Target, a Lactobacillus HicA family toxin from a type II toxin-antitoxin system: MPMVQYIALDLVKRLKSLGFVEVNIVGDHHIYKNMVNGKRVSVPYCKRKDTLPVGTAHQILRIIKECEKE

Starting nanobody (VHH): QVQLVESGGGLVQPGGSLRLSCVASGFTDDPDYIYNMGWFRQAPGKEREGLSRINLDSSGTTSYSDSVKGRFTISRDNAKNTVYLQMNSLKPEDTAVYYCARLETSDYGDPVTFYWGQGTQVTVSS

Co-folded model of the target and the binder:
């Protein structure tokens, strides 16, 4: 019964490595924008070490993987 | 004192090529920071737009805007603290001042710091 846990900070670090910067916060949703390709990602957390729901994390990872292929 | 110095701009015919260089000096590499360098441009009457970036750590990942993807290539030479933009298949619409930028973010803090070069003019004209 493997359990996959996604920490917001880990995904945010990967976004920053790809040139994303935080441009807005709406509630607990941190909006990151890639300053080159204009892609936007919403990462929900109150504290950076919060875990993300698996579905939310997979949506974010799809965008990360698209940017890593460039 | 930190400095970014662009070179390689000039006048070129449509379909031609140019290679821009950006030499970085005075920067310290802190392992708690995430560093990217990139190229932006600004044509008269338009907003500055991002073109390409390269991550300065071992990953070396790159990104390109849709307007230049397939025509421009960013690369780096760490020994020379230099990044390059190879620009091929140039069009009149590429006419702009081209800026080198360095983006510094910490993996802990959120504010991004941008450092900009002085800019180099690229003119694509018949």
């Amino acid at each position: 019964m493997p359990m996959v846990q996604y920490i917001a900070l880990d995904l945010v670090k990967r976004l920053k490595s790809l040139g994303f910067v935080e441009v807005n916060i709406v509630g607990d949703h941190h909006i990151y924008k890639n300053m080159v390709n204009g892609k936007r990602v919403s990462v929900p957390y109150c504290k950076r070490k919060d875990t993300l729901p698996v579905g939310t994390a997979h949506q974010i990872l799809r965008i990360i993987k698209e940017c890593e292929k460039e | 004192q930190v400095q970014l110095v662009e070179s390689g701009g000039g006048l070129v015919q449509p379909g031609g090529s140019l290679r821009l260089s950006c030499v970085a000096s005075g920067f310290t590499d802190d392992p708690d920071y995430i560093y990217n360098m990139g190229w932006f441009r600004q044509a008269p009457g338009k907003e500055r737009e991002g073109l390409s970036r390269i991550n300065l750590d071992s990953s070396g990942t790159t990104s390109y805007s849709d307007s230049v993807k397939g025509r421009f290539t960013i690369s780096r030479d760490n020994a020379k603290n230099t990044v390059y933009l190879q620009m091929n298949s140039l069009k009149p619409e590429d006419t702009a001042v081209y800026y080198c930028a360095r983006l510094e973010t910490s993996d802990y803090g959120d504010p991004v710091t941008f450092y900009w070069g002085q800019g180099t003019q690229v003119t694509v004209s018949s």

The site centred on the end of a target helix carrying Lys13, Lys16, Ser17 and Leu18, with Val21 on a strand and Met35, Val36, Arg48 and Glu70 in loops. The binder's CDR1 met the helix, while CDR2 and the adjoining framework covered Ser17, Leu18, Val36 and Glu70. CDR3 reached Lys13, Lys16, Val21, Met35 and Arg48. Numbering is sequential along each chain and follows no antibody scheme.

All structures and binding effects here were computed, not measured, and may be mistaken. Each design was built on the current lead, initially the starting nanobody.

## Design 1: Ser59Arg

Binder Ser59, in CDR2, had no lasting contact with the target. Swapping in Ser59Arg left an about equally good binder in the prediction, and it was not kept. The arginine found no partner either, although binder Asp110 now touched target Glu22.

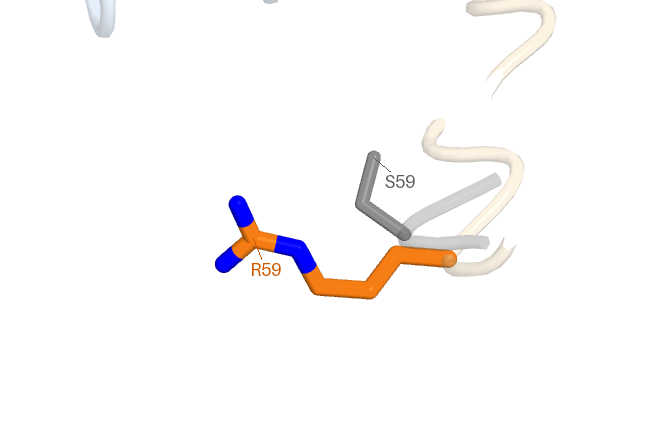
Ser59Arg, with the old side chain gray and the new one orange; target residues, blue in close-ups, are too distant to appear. Only one of the repeated predictions is pictured each time, with dashes for its possible hydrogen bonds; the description keeps to bonds found in a majority of the models.

## Design 2: Ile34Leu/Asn55Asp/Thr61Arg

Binder Ile34 in CDR1 lay against target Lys13, Lys16 and Ser17. In CDR2, Asn55 hydrogen-bonded to the target's Ser17 backbone and Thr61 touched its Leu18. In sum, the three replacements were a large predicted setback. The complex could not be modelled reliably, and no single replacement can be blamed.

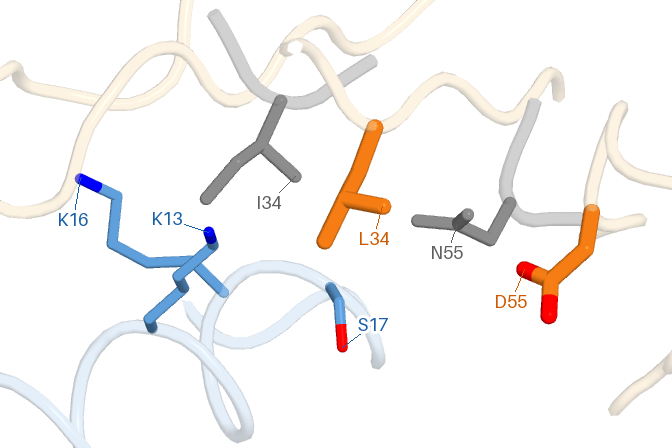
Ile34Leu and Asn55Asp beside target Lys13, Lys16 and Ser17.

## Design 3: Asn36Asp

Binder Asn36, in CDR1, hydrogen-bonded to the backbone of target Lys16. With Asn36Asp, the binder was predicted to grip far worse. No dependable pose emerged. Asparagine can donate a hydrogen bond to the carbonyls exposed at a helix end, whereas aspartate cannot and would probably be repelled.

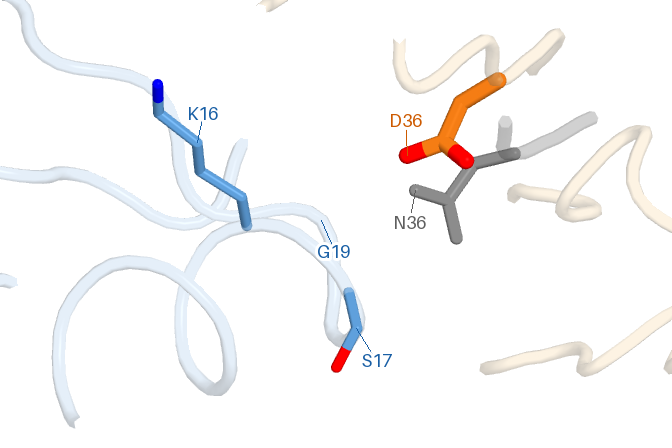
Asn36Asp with target Lys16, Ser17 and Gly19.

## Design 4: Asn36Thr

Threonine next replaced the same asparagine, the partner of the target's Lys16 backbone. Introducing Asn36Thr sharply lowered predicted binding. Again the binder could not be placed with confidence. Threonine is neutral and can donate a hydrogen bond, but its short, branched side chain may not have reached.

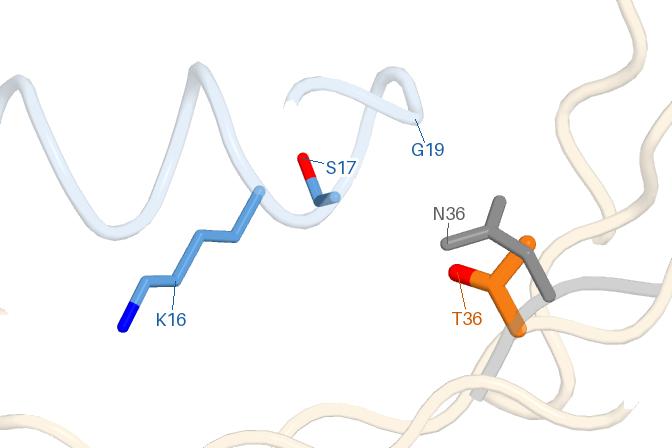
Asn36Thr with target Lys16, Ser17 and Gly19.

## Design 5: Ser106Asp

Binder Ser106, in CDR3, used its backbone to hydrogen-bond to target Lys16. In predicted binding, the Ser106Asp variant was impaired. The aspartate kept that bond and added a salt bridge to Lys16, and binder Tyr108 settled against target Arg48. However, binder Thr61 and Ser63 came away from target Leu18 and Val36, and the new charge pair may not have repaid that loss.

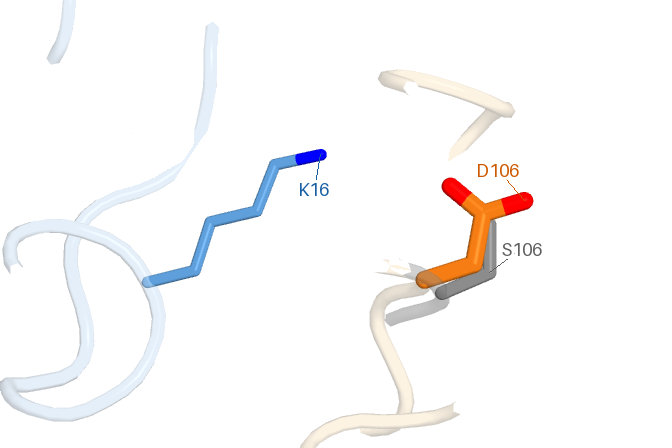
Ser106Asp next to target Lys16.

## Design 6: Thr62Trp

Binder Thr62, in CDR2, hydrogen-bonded to the backbone of target Glu70. With Thr62Trp included, the binder was expected to underperform the current lead. Tryptophan preserved the bond, and binder Phe40 gained packing with target Met35, as did Tyr108 with target Leu9 and Arg48. But the binder lost its Asp107 salt bridge to Lys13 and its Tyr108 backbone bond to Arg48, suggesting that the bulky ring shifted the wider interface.

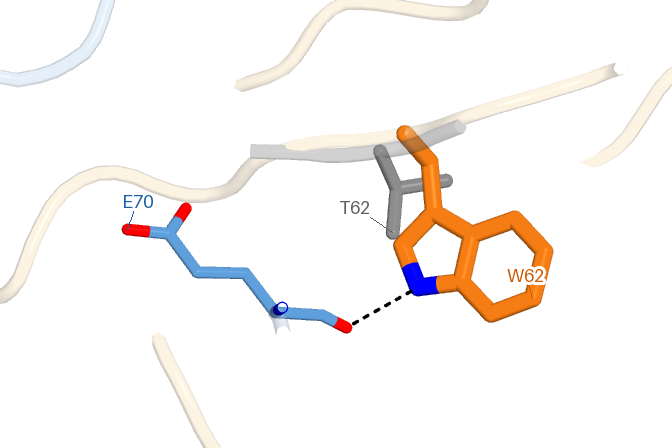
Thr62Trp next to target Glu70.

## Design 7: Asn36Gln

This replacement lengthened the binder amide that bonded to the target's Lys16 backbone. Swapping in Asn36Gln gave a weaker predicted binder. Glutamine reached the backbones of both Lys16 and Gly19, but binder Ile34 left Lys16, Thr61 left Leu18, and Arg53 lost its bond to Leu18. The extra methylene probably held the helix slightly away.

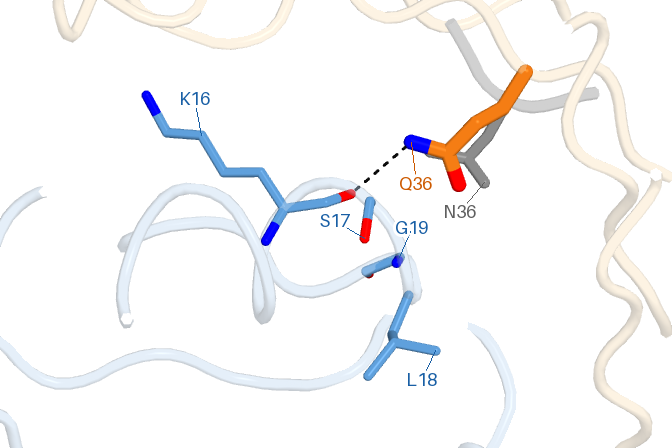
Asn36Gln with target Lys16, Ser17, Leu18 and Gly19.

## Design 8: Arg53Gln

Binder Arg53, in CDR2, bonded to the backbones of target Ser17 and Leu18 and rested against Leu18 and Val36. Overall, Arg53Gln was computed to be a neutral change and was not retained. Glutamine kept the packing and the Leu18 bond and also touched target Gly19. Several contacts with Ser17 and a bond to Glu70 disappeared, perhaps offset by a new bond from binder Ser63 to the Leu18 backbone.

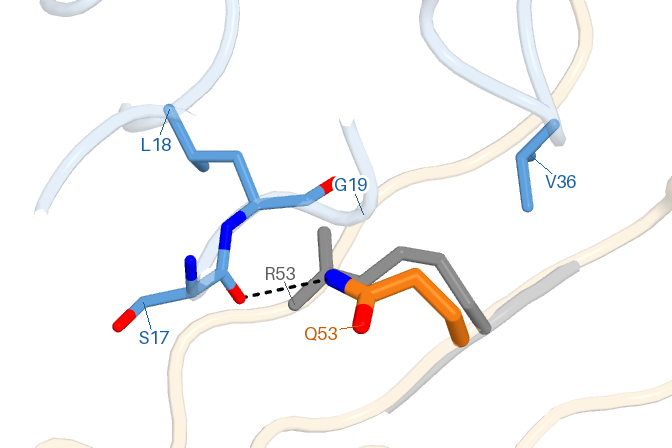
Arg53Gln among target Ser17, Leu18, Gly19 and Val36.

## Design 9: Tyr108Ala

Binder Tyr108, in CDR3, hydrogen-bonded through its backbone to target Arg48. With Tyr108Ala, the modelled grip was about the same, and the current lead stood. Alanine made the same bond, which likely explains why the ring was dispensable.

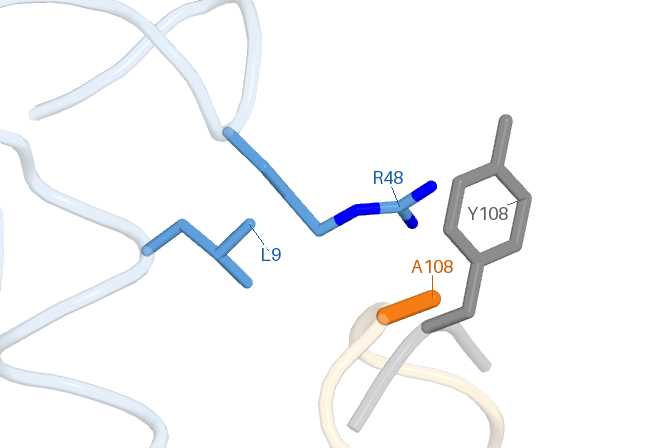
Tyr108Ala with target Leu9 and Arg48.

## Design 10: Phe114Trp

Binder Phe114, in CDR3, lay against target Met35. Introducing Phe114Trp raised predicted binding, and this design became the current lead. Tryptophan stayed on Met35, and binder Leu103 now met target Val21. Methionine packs well against aromatic faces, and the broader indole plausibly covered this hydrophobic patch better.

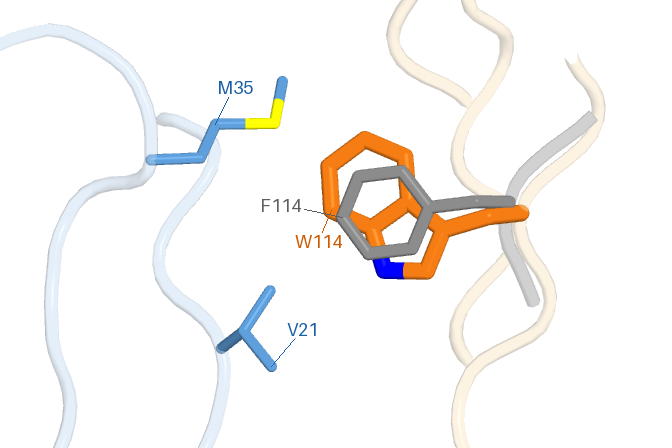
Phe114Trp with target Val21 and Met35.

## Design 11: Asp107Ile

Binder Asp107, in CDR3, packed against target Lys13 and formed a salt bridge with it. In predicted binding, the Asp107Ile variant was improved, and the replacement was carried forward with Phe114Trp. Isoleucine gave up the bridge but stayed against Lys13, probably along its aliphatic stem. The backbone of binder Gly109 gained a bond to target Lys16, and binder Asp110 a salt bridge to Arg48, so some of the benefit may have come from the loop resettling.

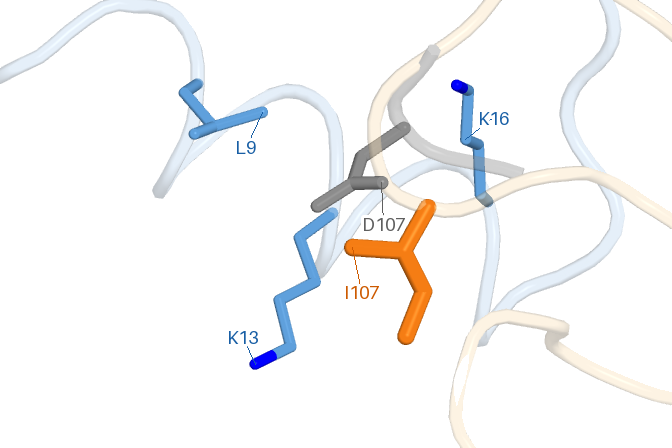
Asp107Ile with target Leu9, Lys13 and Lys16.

## Design 12: Ile34Arg/Asp110Tyr/Trp114Val

Binder Ile34 touched target Lys16 and Ser17, Asp110 paired with target Arg48, and Trp114 covered target Met35. Carrying these replacements, the binder was expected to fall far below the current lead. There was no trustworthy pose to inspect. A positive charge near lysines, a lost salt bridge and a smaller hydrophobic group could each have contributed.

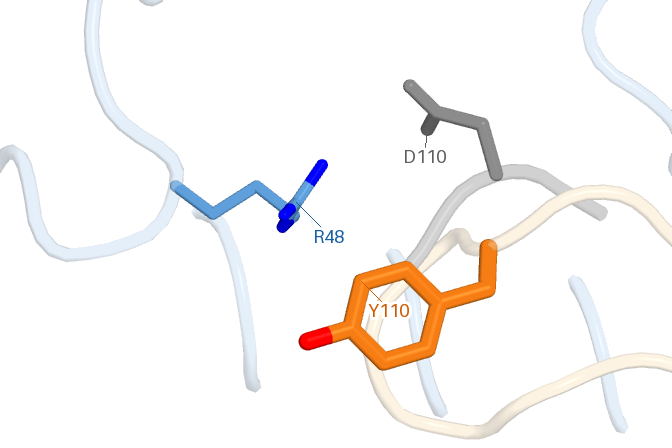
Asp110Tyr near target Arg48, with the variant overlaid on the earlier design's pose.

## Design 13: Asn36Asp

Binder Asn36 still bonded to the target's Lys16 backbone, now in a nanobody carrying Ile107 and Trp114. Swapping in Asn36Asp left a far weaker predicted binder. The aspartate lost that bond and only grazed target Ser17 and Gly19. New contacts from binder Arg53 to Gly19 and Thr61 to Ser17 did not compensate, again suggesting the need for a donor here.

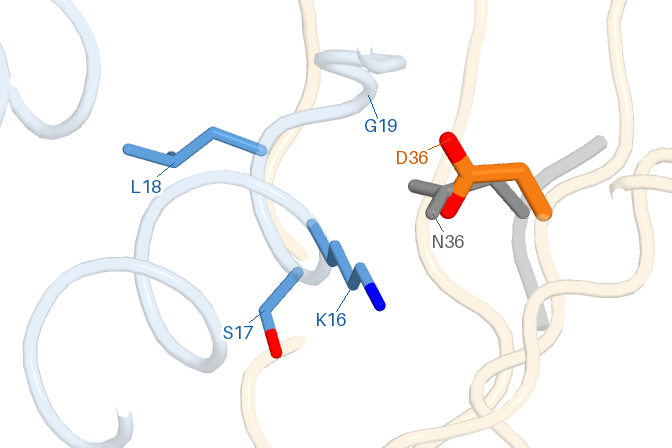
Asn36Asp with target Lys16, Ser17, Leu18 and Gly19.

## Design 14: Ile34Arg/Ser106Thr/Ile107Leu

All three binder residues faced the target helix: Ile34 at Lys16 and Ser17, the Ser106 backbone at Lys16, and Ile107 at Lys13. Taken together, the replacements were a large computed setback. No reliable pose was available to explain it. Ile34Arg, shared with design 12, is a suspect but was never tested alone.

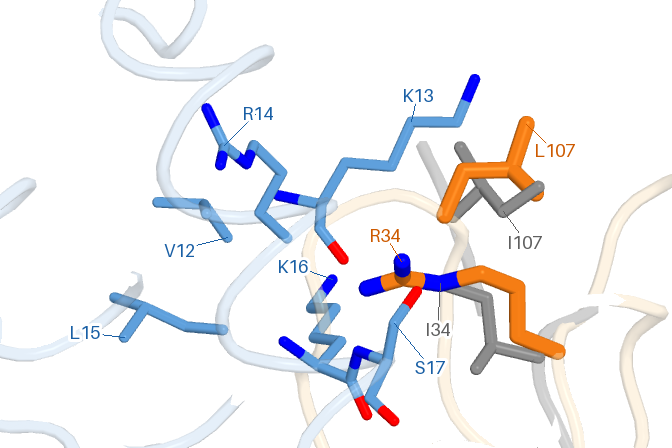
Ile107Leu and Ile34Arg along target Val12 to Ser17, with the variant overlaid on the earlier design's pose.

## Design 15: Arg53Ser

Binder Arg53 still bonded to the target's Ser17 and Leu18 backbones and lay against Leu18 and Val36. With Arg53Ser, the binder was predicted to grip about as well, and arginine was retained. Serine merely brushed Val36, while binder Leu103 picked up target Gly19. As with glutamine, the result implied that arginine contributed less than its contacts suggested.

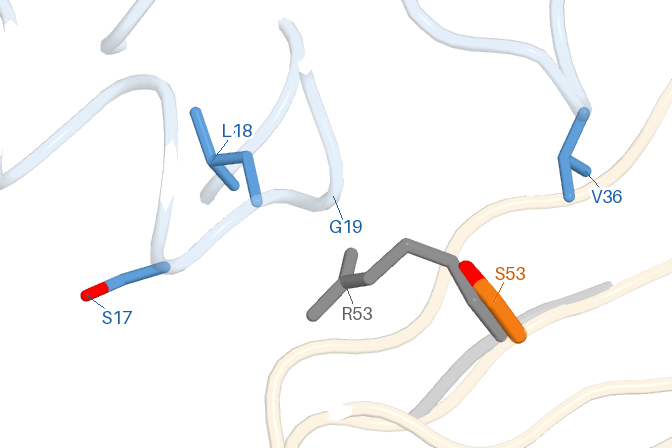
Arg53Ser among target Ser17, Leu18, Gly19 and Val36.

## Design 16: Tyr35Asp/Thr105Tyr/Gly109Ser

Binder Tyr35 in CDR1 had no persistent target contact. In CDR3, Thr105 packed against target Lys16 and the Gly109 backbone bonded to it. Introducing the three replacements greatly lowered predicted binding.

Both Lys16 contacts survived, and Tyr105 added packing with target Phe20 and Val21 and a bond to the Phe20 backbone. Binder Asp110 gained target Lys16 and Tyr32 as partners, while Tyr108 left target Leu9. These contacts do not explain the drop. Asp35 remained off the target, though it might have unsettled the nanobody's own loops.

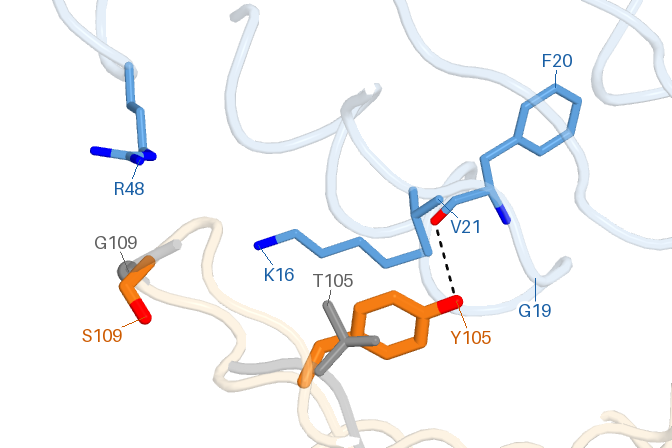
Thr105Tyr and Gly109Ser with target Lys16, Gly19, Phe20, Val21 and Arg48.

## Design 17: Asp29Tyr/Gly109Thr/Thr113Asn

Binder Asp29 in CDR1 and Thr113 in CDR3 had no regular target partners, while the Gly109 backbone bonded to target Lys16. In computed binding, this variant was improved, and it became the current lead. Thr109 kept the bond, Tyr29 and Asn113 made no lasting contact, and binder Tyr108 lost its backbone bond to target Arg48. The contacts offer no explanation, and the credit belongs to the set.

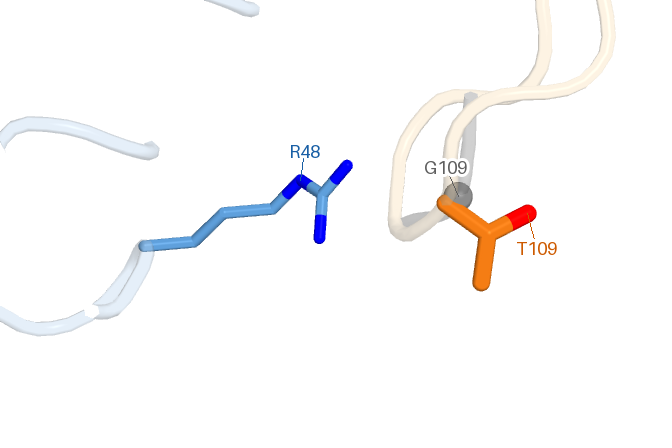
Gly109Thr near target Arg48.

## Design 18: Asp110Glu

Binder Asp110, in CDR3, formed a salt bridge with target Arg48 while lying close to the negative target Glu22. With Asp110Glu included, the binder was expected to trail the current lead. Glutamate kept the bridge and added packing against Arg48 but remained near Glu22. The longer chain may have cost more to immobilise without relieving the repulsion.

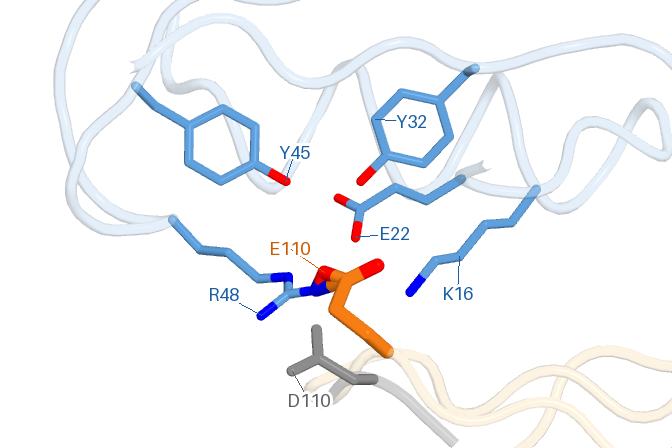
Asp110Glu with target Lys16, Glu22, Tyr32, Tyr45 and Arg48.

## The best design and what the target favors

Design 17 was best overall, carrying Asp29Tyr/Asp107Ile/Gly109Thr/Thr113Asn/Phe114Trp. It was predicted to bind far better than the starting nanobody, with a confidently modelled interface.

Final sequence: QVQLVESGGGLVQPGGSLRLSCVASGFTYDPDYIYNMGWFRQAPGKEREGLSRINLDSSGTTSYSDSVKGRFTISRDNAKNTVYLQMNSLKPEDTAVYYCARLETSIYTDPVNWYWGQGTQVTVSS

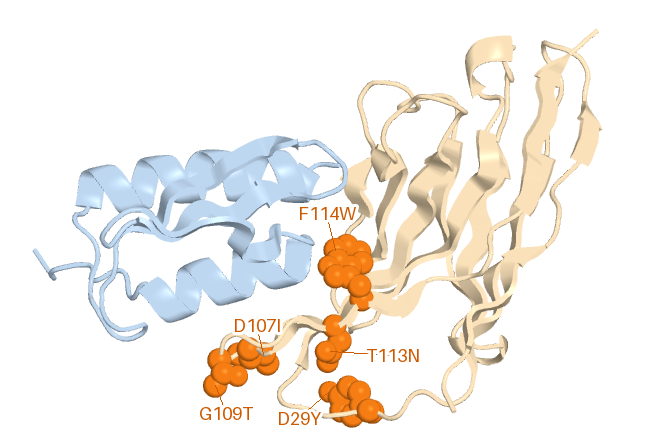
The final complex, with the target pale blue, the binder pale orange and the side chains that differ from the start as orange spheres.

The predictions favored a binder that fits closely over the helix end around target Lys16. The clearest preference was asparagine at binder position 36, apparently a donor of just the needed length, since aspartate, threonine and glutamine all fared worse. In CDR3 they favored isoleucine over aspartate at 107 against target Lys13, tryptophan over phenylalanine at 114 against Met35, and aspartate over glutamate at 110 beside Arg48, with the loop's backbone bonding to Lys16.

Binder positions 53, 59 and 108 tolerated the replacements tried. Ile34 seems prudent to keep, although it was only changed alongside other residues. The predictions argued against tryptophan at 62 and aspartate at 106, and against assuming that this target's lysines call for acidic partners: at both 106 and 107, the design without the salt bridge was the better predicted binder.